An isoleucine on one of the target's helices lies at the center of this site, with three hydrophobic side chains of the starting binder gathered around it. The target is a Eubacteriales nucleotidyl transferase of the AbiEii/AbiGii toxin family, or possibly one domain of it, and the binder is a 66-residue minibinder. Every structure and every effect on binding described here is computed, not measured.

Target sequence: MNNLVLKKVAKSLNDFNCMWAIGGSTLLNHYGLVEEPKDIDILVNPKDTENVKLAMNEIGKPLEVVNNSDKFKSDDFFRYDVDGTEVEFMVGFRIKCEDSLYEVIFDEESIVSTVLKDEVKINLMSLEDWFVIYHVLGDPKNRTHLISKYFEKNGVSYKNILIRNLNLQMPEYIKNEILKLISY

Starting binder sequence: MNLLEVLEEVKKEKKYSSDKEVAEAIVEKMGKEGYEEMVKEFGFKSSDEAAKALVAALKSLGLEIK

Predicted starting complex, target first:
Amino acid sequence: MNNLVLKKVAKSLNDFNCMWAIGGSTLLNHYGLVEEPKDIDILVNPKDTENVKLAMNEIGKPLEVVNNSDKFKSDDFFRYDVDGTEVEFMVGFRIKCEDSLYEVIFDEESIVSTVLKDEVKINLMSLEDWFVIYHVLGDPKNRTHLISKYFEKNGVSYKNILIRNLNLQMPEYIKNEILKLISY
Amino acid sequence: MNLLEVLEEVKKEKKYSSDKEVAEAIVEKMGKEGYEEMVKEFGFKSSDEAAKALVAALKSLGLEIK
């Protein structure tokens, strides 16, 4: 992951007062669970979609999006090239999983931490949300194991987010995985 | 009782006719002090928000209200 590009993106999004946070492999990299992610993954509140595009047009170029999967039922998904790094934006992120349609909640409570990189605020989603998201995605890169190991060592900080996820549509076996973490 | 034990008991009792009754049962079975400690530990903004979230979670897990 290019830290200079992340900081540039964050500064632009902050200057435009967008509600956003890093997720996916970008978030896992912040926790040291994944090395050298190729892309920067960002979640956006749907109300700020146009402001995000305005902010990103100041610093990069929109890329063509090719959707080859009917698994994703999101409100919007778009990408920008910023200094040779791809930055992906997920809006109203929805994932079809078996007979369920899982919807990622992204609101102010989804932003569990803010860190500073050279005085630029970087908003973080929770590992608790991404534990569930990766399970719903079928965990093709075995990311739920990495997150579980982190929880075994450091504890589960946002059990309220796990409880909130139990109210969402998902296969029962994933709800059972959530319940294991709540008991932890 | 811990939260999971309380949720399991409330789900099994099948005697509740409102969300309020379910929420009150959760608090009663945990004890007020234990419930409020859980609210803080879990990161809920308030006891009421925790109650709403827990009742909704129970319904998603199969609790039926008459």
């Amino acid at each position: 992951m290019n830290n200079l590009v992340l900081k540039k993106v964050a500064k632009s999004l902050n200057d435009f007062n967008c509600m956003w946070a890093i997720g996916g492999s970008t978030l896992l990299n912040h926790y040291g669970l994944v090395e050298e992610p190729k892309d920067i993954d960002i979640l956006v509140n749907p109300k700020d979609t146009e402001n995000v595009k305005l902010a990103m047009n100041e610093i990069g170029k929109p890329l063509e999006v090719v959707n080859n999967s009917d698994k994703f039922k999101s409100d919007d998904f778009f990408r920008y090239d910023v200094d040779g790094t791809e930055v992906e934006f997920m809006v109203g992120f929805r994932i079809k999983c078996e007979d369920s349609l899982y919807e990622v909640i992204f609101d102010e409570e989804s932003i569990v931490s803010t860190v500073l990189k050279d005085e630029v605020k970087i908003n973080l989603m929770s590992l608790e949300d991404w534990f569930v998201i990766y399970h719903v995605l079928g965990d093709p890169k075995n990311r739920t194991h990495l997150i579980s190991k982190y929880f075994e060592k450091n504890g589960v900080s946002y059990k309220n987010i796990l409880i909130r996820n139990l109210n969402l549509q998902m296969p029962e076996y994933i709800k059972n995985e959530i319940l294991k973490l709540i008991s932890y | 009782m811990n939260l999971l034990e309380v949720l399991e008991e409330v789900k099994k009792e099948k005697k509740y006719s409102s969300d309020k009754e379910v929420a009150e049962a959760i608090v009663e079975k945990m004890g007020k002090e234990g419930y409020e400690e859980m609210v803080k530990e879990f990161g809920f903004k308030s006891s009421d928000e925790a109650a709403k979230a827990l009742v909704a979670a129970l319904k998603s897990l199969g609790l039926e209200i008459k």

The central residue is the target's Ile163, met by the binder's Phe42, Phe44 and Leu54. Below, residues numbered above 100 belong to the target and the rest to the binder. Each candidate is built on the best design so far and compared with it.

## Candidate 1: positions 43 and 53

The p.Gly43Gln/p.Ala53Ile variant is predicted to bind the target worse. In the loop, Gln43 keeps glycine's backbone hydrogen bond to Asn160 and adds contact with Tyr158. On helix 4, Ala53 only grazes Ile163, whereas Ile53 rests against both Ile163 and Arg164. These added contacts do not explain the decline, and neither swap can be singled out.

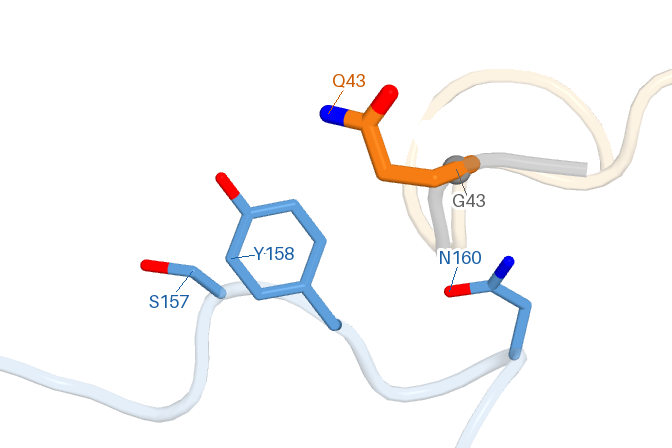
The p.Gly43Gln swap near Ser157, Tyr158 and Asn160, with the old side chain in gray, the new one in orange and target residues in blue. Dashes in these pictures mark polar contacts in a single prediction; only those that persist from model to model count as bonds in the text.

## Candidate 2: positions 49 and 60

The modelled effect of p.Glu49Leu/p.Ser60Glu on binding is strongly detrimental. On helix 4, Leu49 removes a negative charge near Glu109 but hardly reaches that residue. Glu60 gains a salt bridge to Lys175 and lies against Leu166 and Asn167, giving up serine's hydrogen bonds to Lys175 and the Leu166 backbone. Neighboring Leu61 loses Lys175 and Leu179, so the longer glutamate may push this end of the helix away.

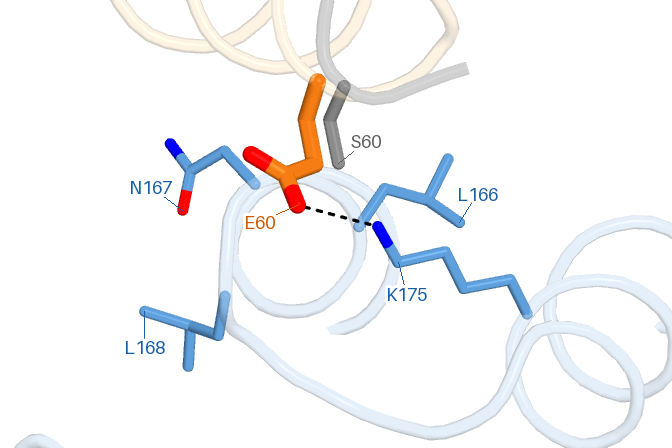
The p.Ser60Glu swap beside Leu166, Asn167, Leu168 and Lys175.

## Candidate 3: positions 49 and 53

Evaluating p.Glu49His/p.Ala53Glu suggests better binding to the target. His49 replaces a like-charge pairing with a hydrogen bond to Glu109. Glu53 reaches farther than alanine, leaning on Arg164 and hydrogen bonding to Asn167, although Leu61 loses Leu179. Either polar gain could be responsible, and both swaps are carried forward.

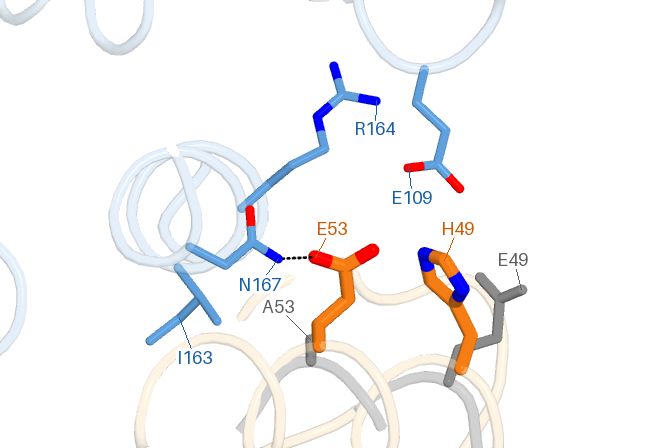
The p.Glu49His/p.Ala53Glu swaps with Glu109, Ile163, Arg164 and Asn167.

## Candidate 4: position 4

With p.Leu4Asp, the binder is expected to hold the target more loosely. Leu4, on helix 1, covers Ile182 and Ser183, while aspartate keeps only Ser183. Leu61 regains Leu179, but a short, charged side chain is probably a poor partner for the hydrophobic Ile182.

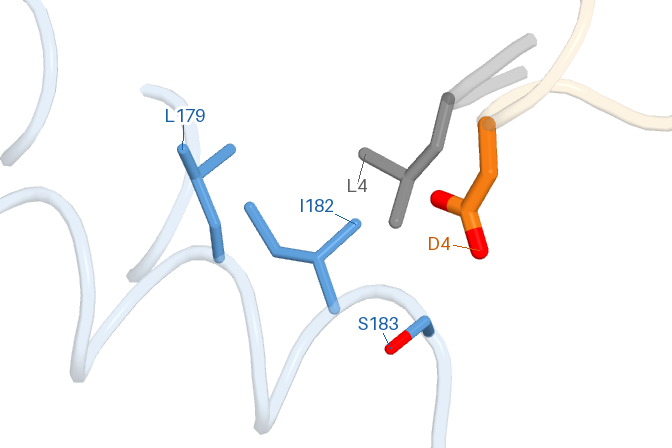
The p.Leu4Asp swap near Leu179, Ile182 and Ser183.

## Candidate 5: positions 45 and 55

After p.Lys45Glu/p.Val55Lys, predicted affinity is much lower. The loop residue Lys45 forms a salt bridge with Glu109, and Val55 on helix 4 has no consistent target contact. The variant cannot be placed reliably on the target. Charge reversal beside Glu109 is a plausible cause, but the lysine at 55 may also contribute.

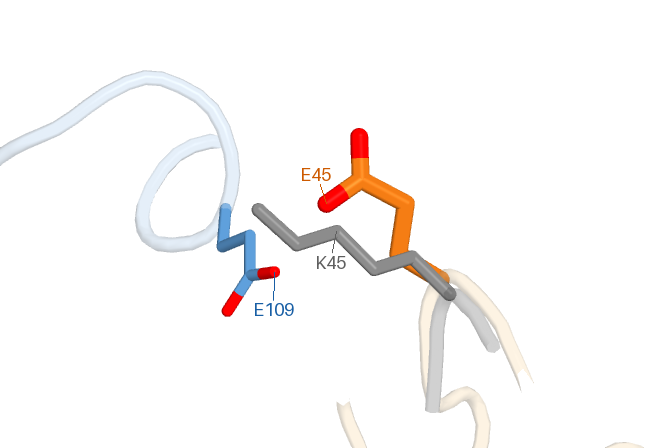
The p.Lys45Glu swap with Glu109.

## Candidate 6: position 42

The p.Phe42Trp variant is one to drop, with far worse predicted binding. Like phenylalanine, tryptophan on helix 3 nestles against Lys159, Ile163 and Ile182 and keeps the backbone hydrogen bond to Asn160. Elsewhere, Ser60 loses a contact with Asn167. So little change hardly explains the decline, though the larger ring may shift how the binder sits.

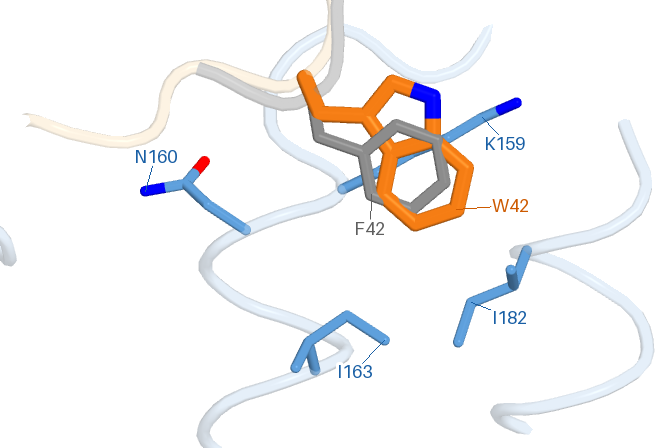
The p.Phe42Trp swap among Lys159, Asn160, Ile163 and Ile182.

## Candidate 7: positions 60 and 61

The p.Ser60Trp/p.Leu61Glu variant is computed to bind far worse. Before the swaps, Ser60 hydrogen bonds to Leu166 and Lys175 and touches Asn167, while Leu61 lies against Lys175. Afterward, no dependable binding arrangement emerges. A bulky ring and a new charge arrive together, and either could disturb this end of helix 4.

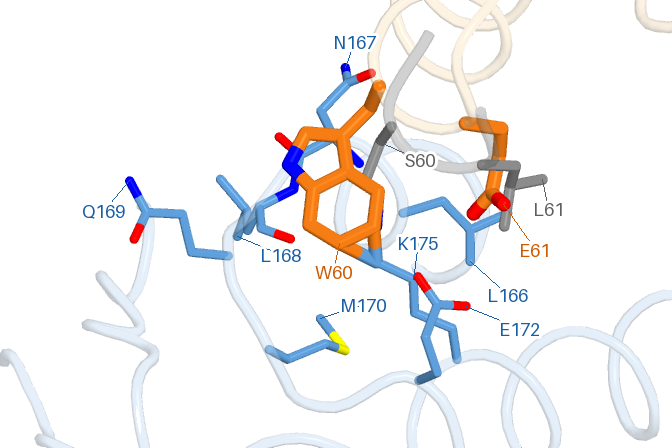
The p.Ser60Trp/p.Leu61Glu swaps with Leu166, Asn167, Gln169, Met170 and Lys175.

## Candidate 8: position 44

The predicted effect of p.Phe44His is strongly detrimental. Histidine keeps this loop position's contacts with Asn160 and Ile163, but Leu4 and Phe42 both lose Ile182. Glu53 loses its hydrogen bond to Asn167 and sits near the like-charged Glu109, while Leu61 regains Leu179. The smaller, more polar ring seems less able to hold the surrounding interface in place.

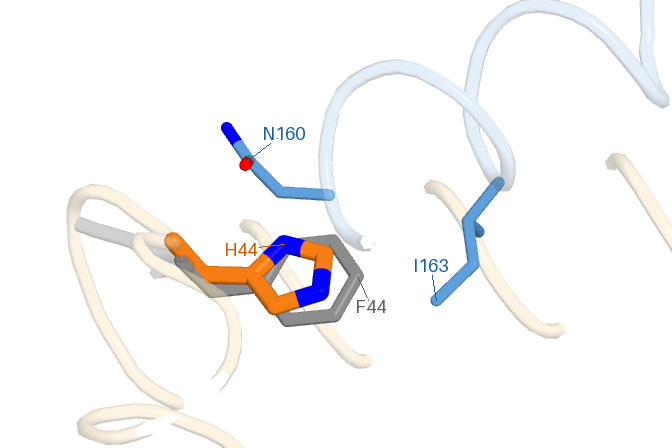
The p.Phe44His swap against Asn160 and Ile163.

## Candidate 9: position 44

Modelling p.Phe44Met suggests poorer binding. Methionine also meets Asn160 and Ile163, yet Leu4 loses Ile182, and the hydrogen bonds from Gly43 to Asn160 and from His49 to Glu109 disappear. The decline is milder than with histidine, so hydrophobicity probably helps, but a flexible chain may not brace the loop as a phenyl ring does.

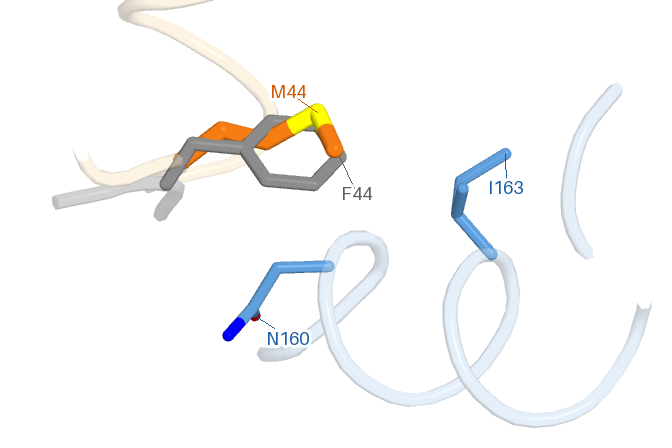
The p.Phe44Met swap against Asn160 and Ile163.

## Candidate 10: position 4

With p.Leu4Phe, the predicted grip on the target is much looser. Phenylalanine touches Leu179 instead of leucine's partners, Ile182 and Ser183. Both replacements tried here lose Ile182, which suggests that the position needs the right shape as well as hydrophobic character.

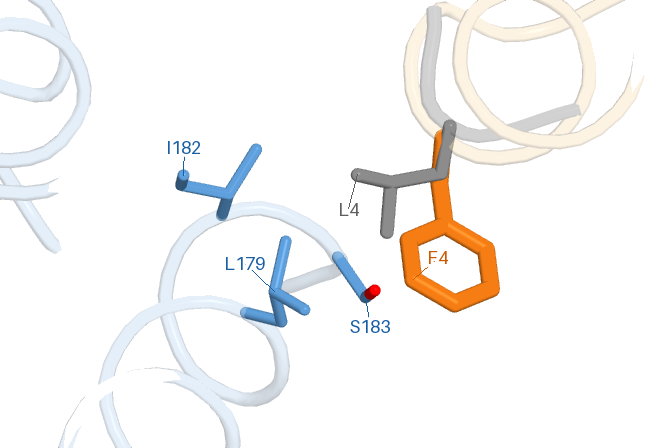
The p.Leu4Phe swap near Leu179, Ile182 and Ser183.

## Candidate 11: position 60

After p.Ser60Leu, computed affinity is much lower. Serine fits against Leu166, Asn167 and Lys175, whereas the leucine variant has no trustworthy placement on the target. This swap comes alone, so a change at 60 is enough to upset the modelled complex. Either added bulk or the missing hydroxyl could account for it.

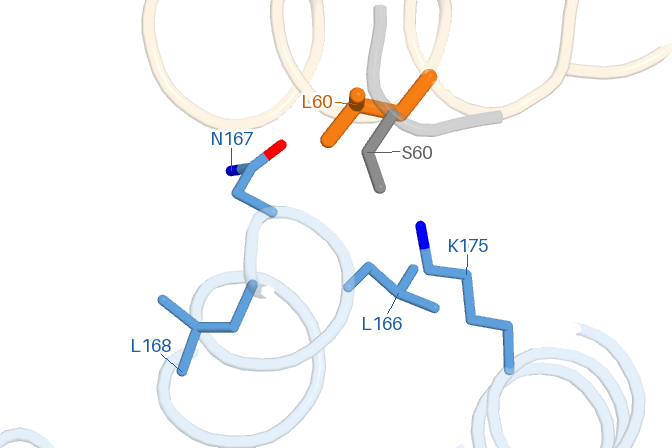
The p.Ser60Leu swap with Leu166, Asn167, Leu168 and Lys175.

## Candidate 12: position 44

The p.Phe44Thr variant is set aside, as its predicted binding is far worse. Phenylalanine's contacts with Asn160 and Ile163 give way to a complex too uncertain to interpret. Short, polar threonine presumably cannot cover the same surface, in keeping with the need for a large hydrophobic ring here.

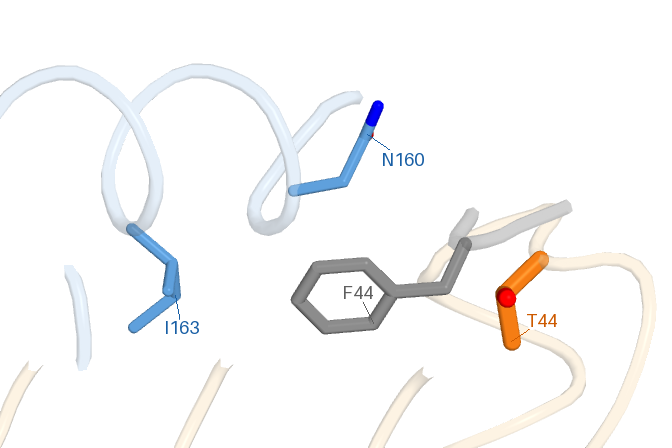
The p.Phe44Thr swap with Asn160 and Ile163.

## Candidate 13: position 57

The p.Ala57Thr variant is expected to bind far worse. On helix 4, threonine keeps alanine's contact with Leu166 and adds a hydrogen bond to the Ile163 backbone. His49 gains contact with Glu109, but Glu53 also nears that like charge, and Ser60 loses its backbone hydrogen bond to Lys175. The branched side chain may wedge the two helices apart, costing more than its new bond returns.

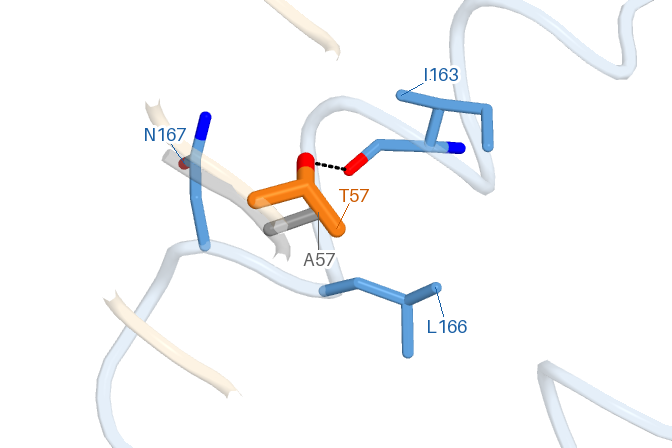
The p.Ala57Thr swap facing Ile163, Leu166 and Asn167.

## Candidate 14: position 45

The computed effect of p.Lys45His is detrimental. Histidine still touches Glu109, but a hydrogen bond replaces the salt bridge, and His49 loses its own hydrogen bond to that residue. Since histidine is mostly uncharged at neutral pH, this suggests that Glu109 favors a full positive charge at 45.

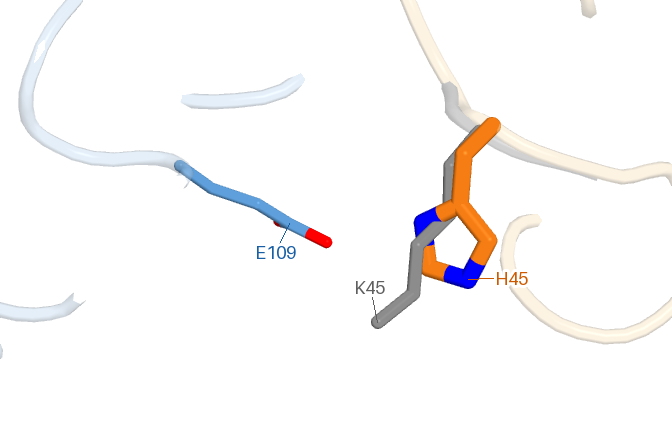
The p.Lys45His swap beside Glu109.

## Candidate 15: position 54

Evaluating p.Leu54Ile suggests better binding. Leucine on helix 4 presses against Ile163, while isoleucine only brushes it. The gains appear elsewhere, with His49 settling against Glu109 and Leu61 reaching Leu166 and Leu179. Branching closer to the backbone may let the whole helix seat more comfortably. The swap is carried forward.

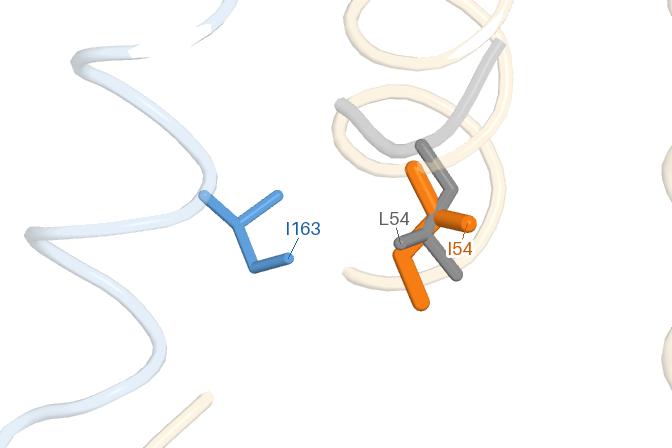
The p.Leu54Ile swap near Ile163.

## Candidate 16: position 60

With p.Ser60Gly, the binder is predicted to hold the target more tightly. Glycine gives up serine's side-chain hydrogen bonds and its contact with Asn167, keeping only the backbone hydrogen bond to Lys175. Ala57 now reaches Ile163, suggesting a closer approach of helix 4. The hydroxyl is evidently dispensable, and limited room would also fit the declines in candidates carrying glutamate, tryptophan or leucine here. The swap is kept.

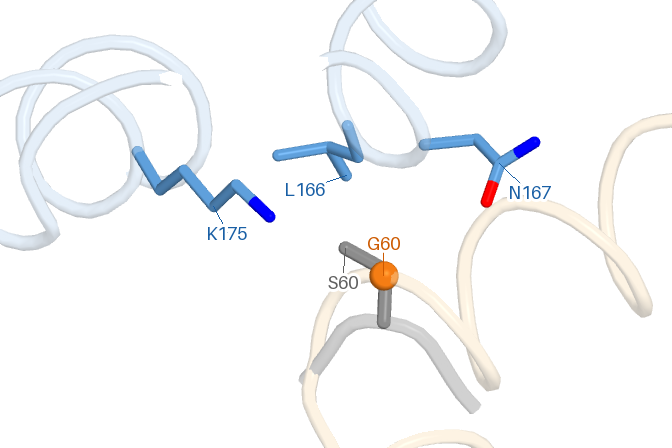
The p.Ser60Gly swap beside Leu166, Asn167 and Lys175.

## The final design

The best design overall carries p.Glu49His/p.Ala53Glu/p.Leu54Ile/p.Ser60Gly, all on helix 4. It is predicted to bind far better than the starting binder, and its interface is modelled with confidence.

Final binder sequence: MNLLEVLEEVKKEKKYSSDKEVAEAIVEKMGKEGYEEMVKEFGFKSSDHAAKEIVAALKGLGLEIK

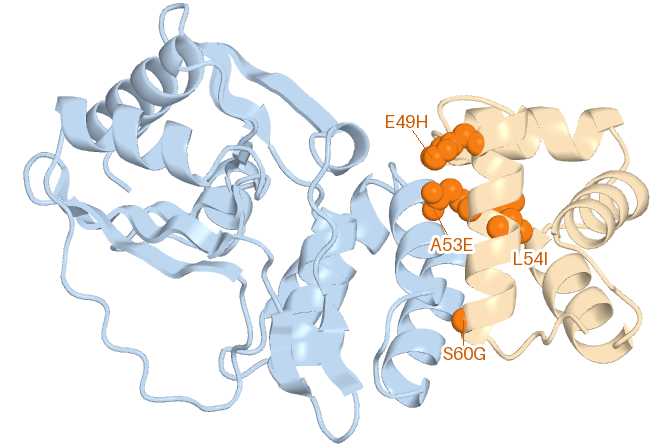
The final complex, with the target in pale blue, the binder in pale orange and side chains that differ from the start as orange spheres.

## What this target wants

The predictions favor a closely fitted hydrophobic center. Phe42 covers Lys159, Ile163 and Ile182, Phe44 covers Asn160 and Ile163, and Leu4 meets Ile182 and Ser183. Every replacement tried at these positions weakens predicted binding, even hydrophobic ones. Backbone hydrogen bonds from Phe42 to Lys159 and Asn160, and from Gly43 to Asn160, accompany this packing.

Opposite Glu109, the predictions favor a positive charge at 45 and are consistent with a hydrogen-bonding partner such as histidine at 49. Glu53 is less certain: it is never tested alone, and in the final model it lacks its earlier contacts with Arg164 and Asn167 and lies near the like-charged Glu109.

Along helix 4, the predictions favor a close approach, with isoleucine at 54, alanine at 57 against Ile163 and Leu166, and glycine at 60 bonding to Lys175 through its backbone. Ala56 meets Asn167, and Leu61 rests on Leu166. They argue against added bulk at 42, 57 and 60, polar side chains at 4 and 44, and losing the charge at 45, even when the swap offers a new hydrogen bond.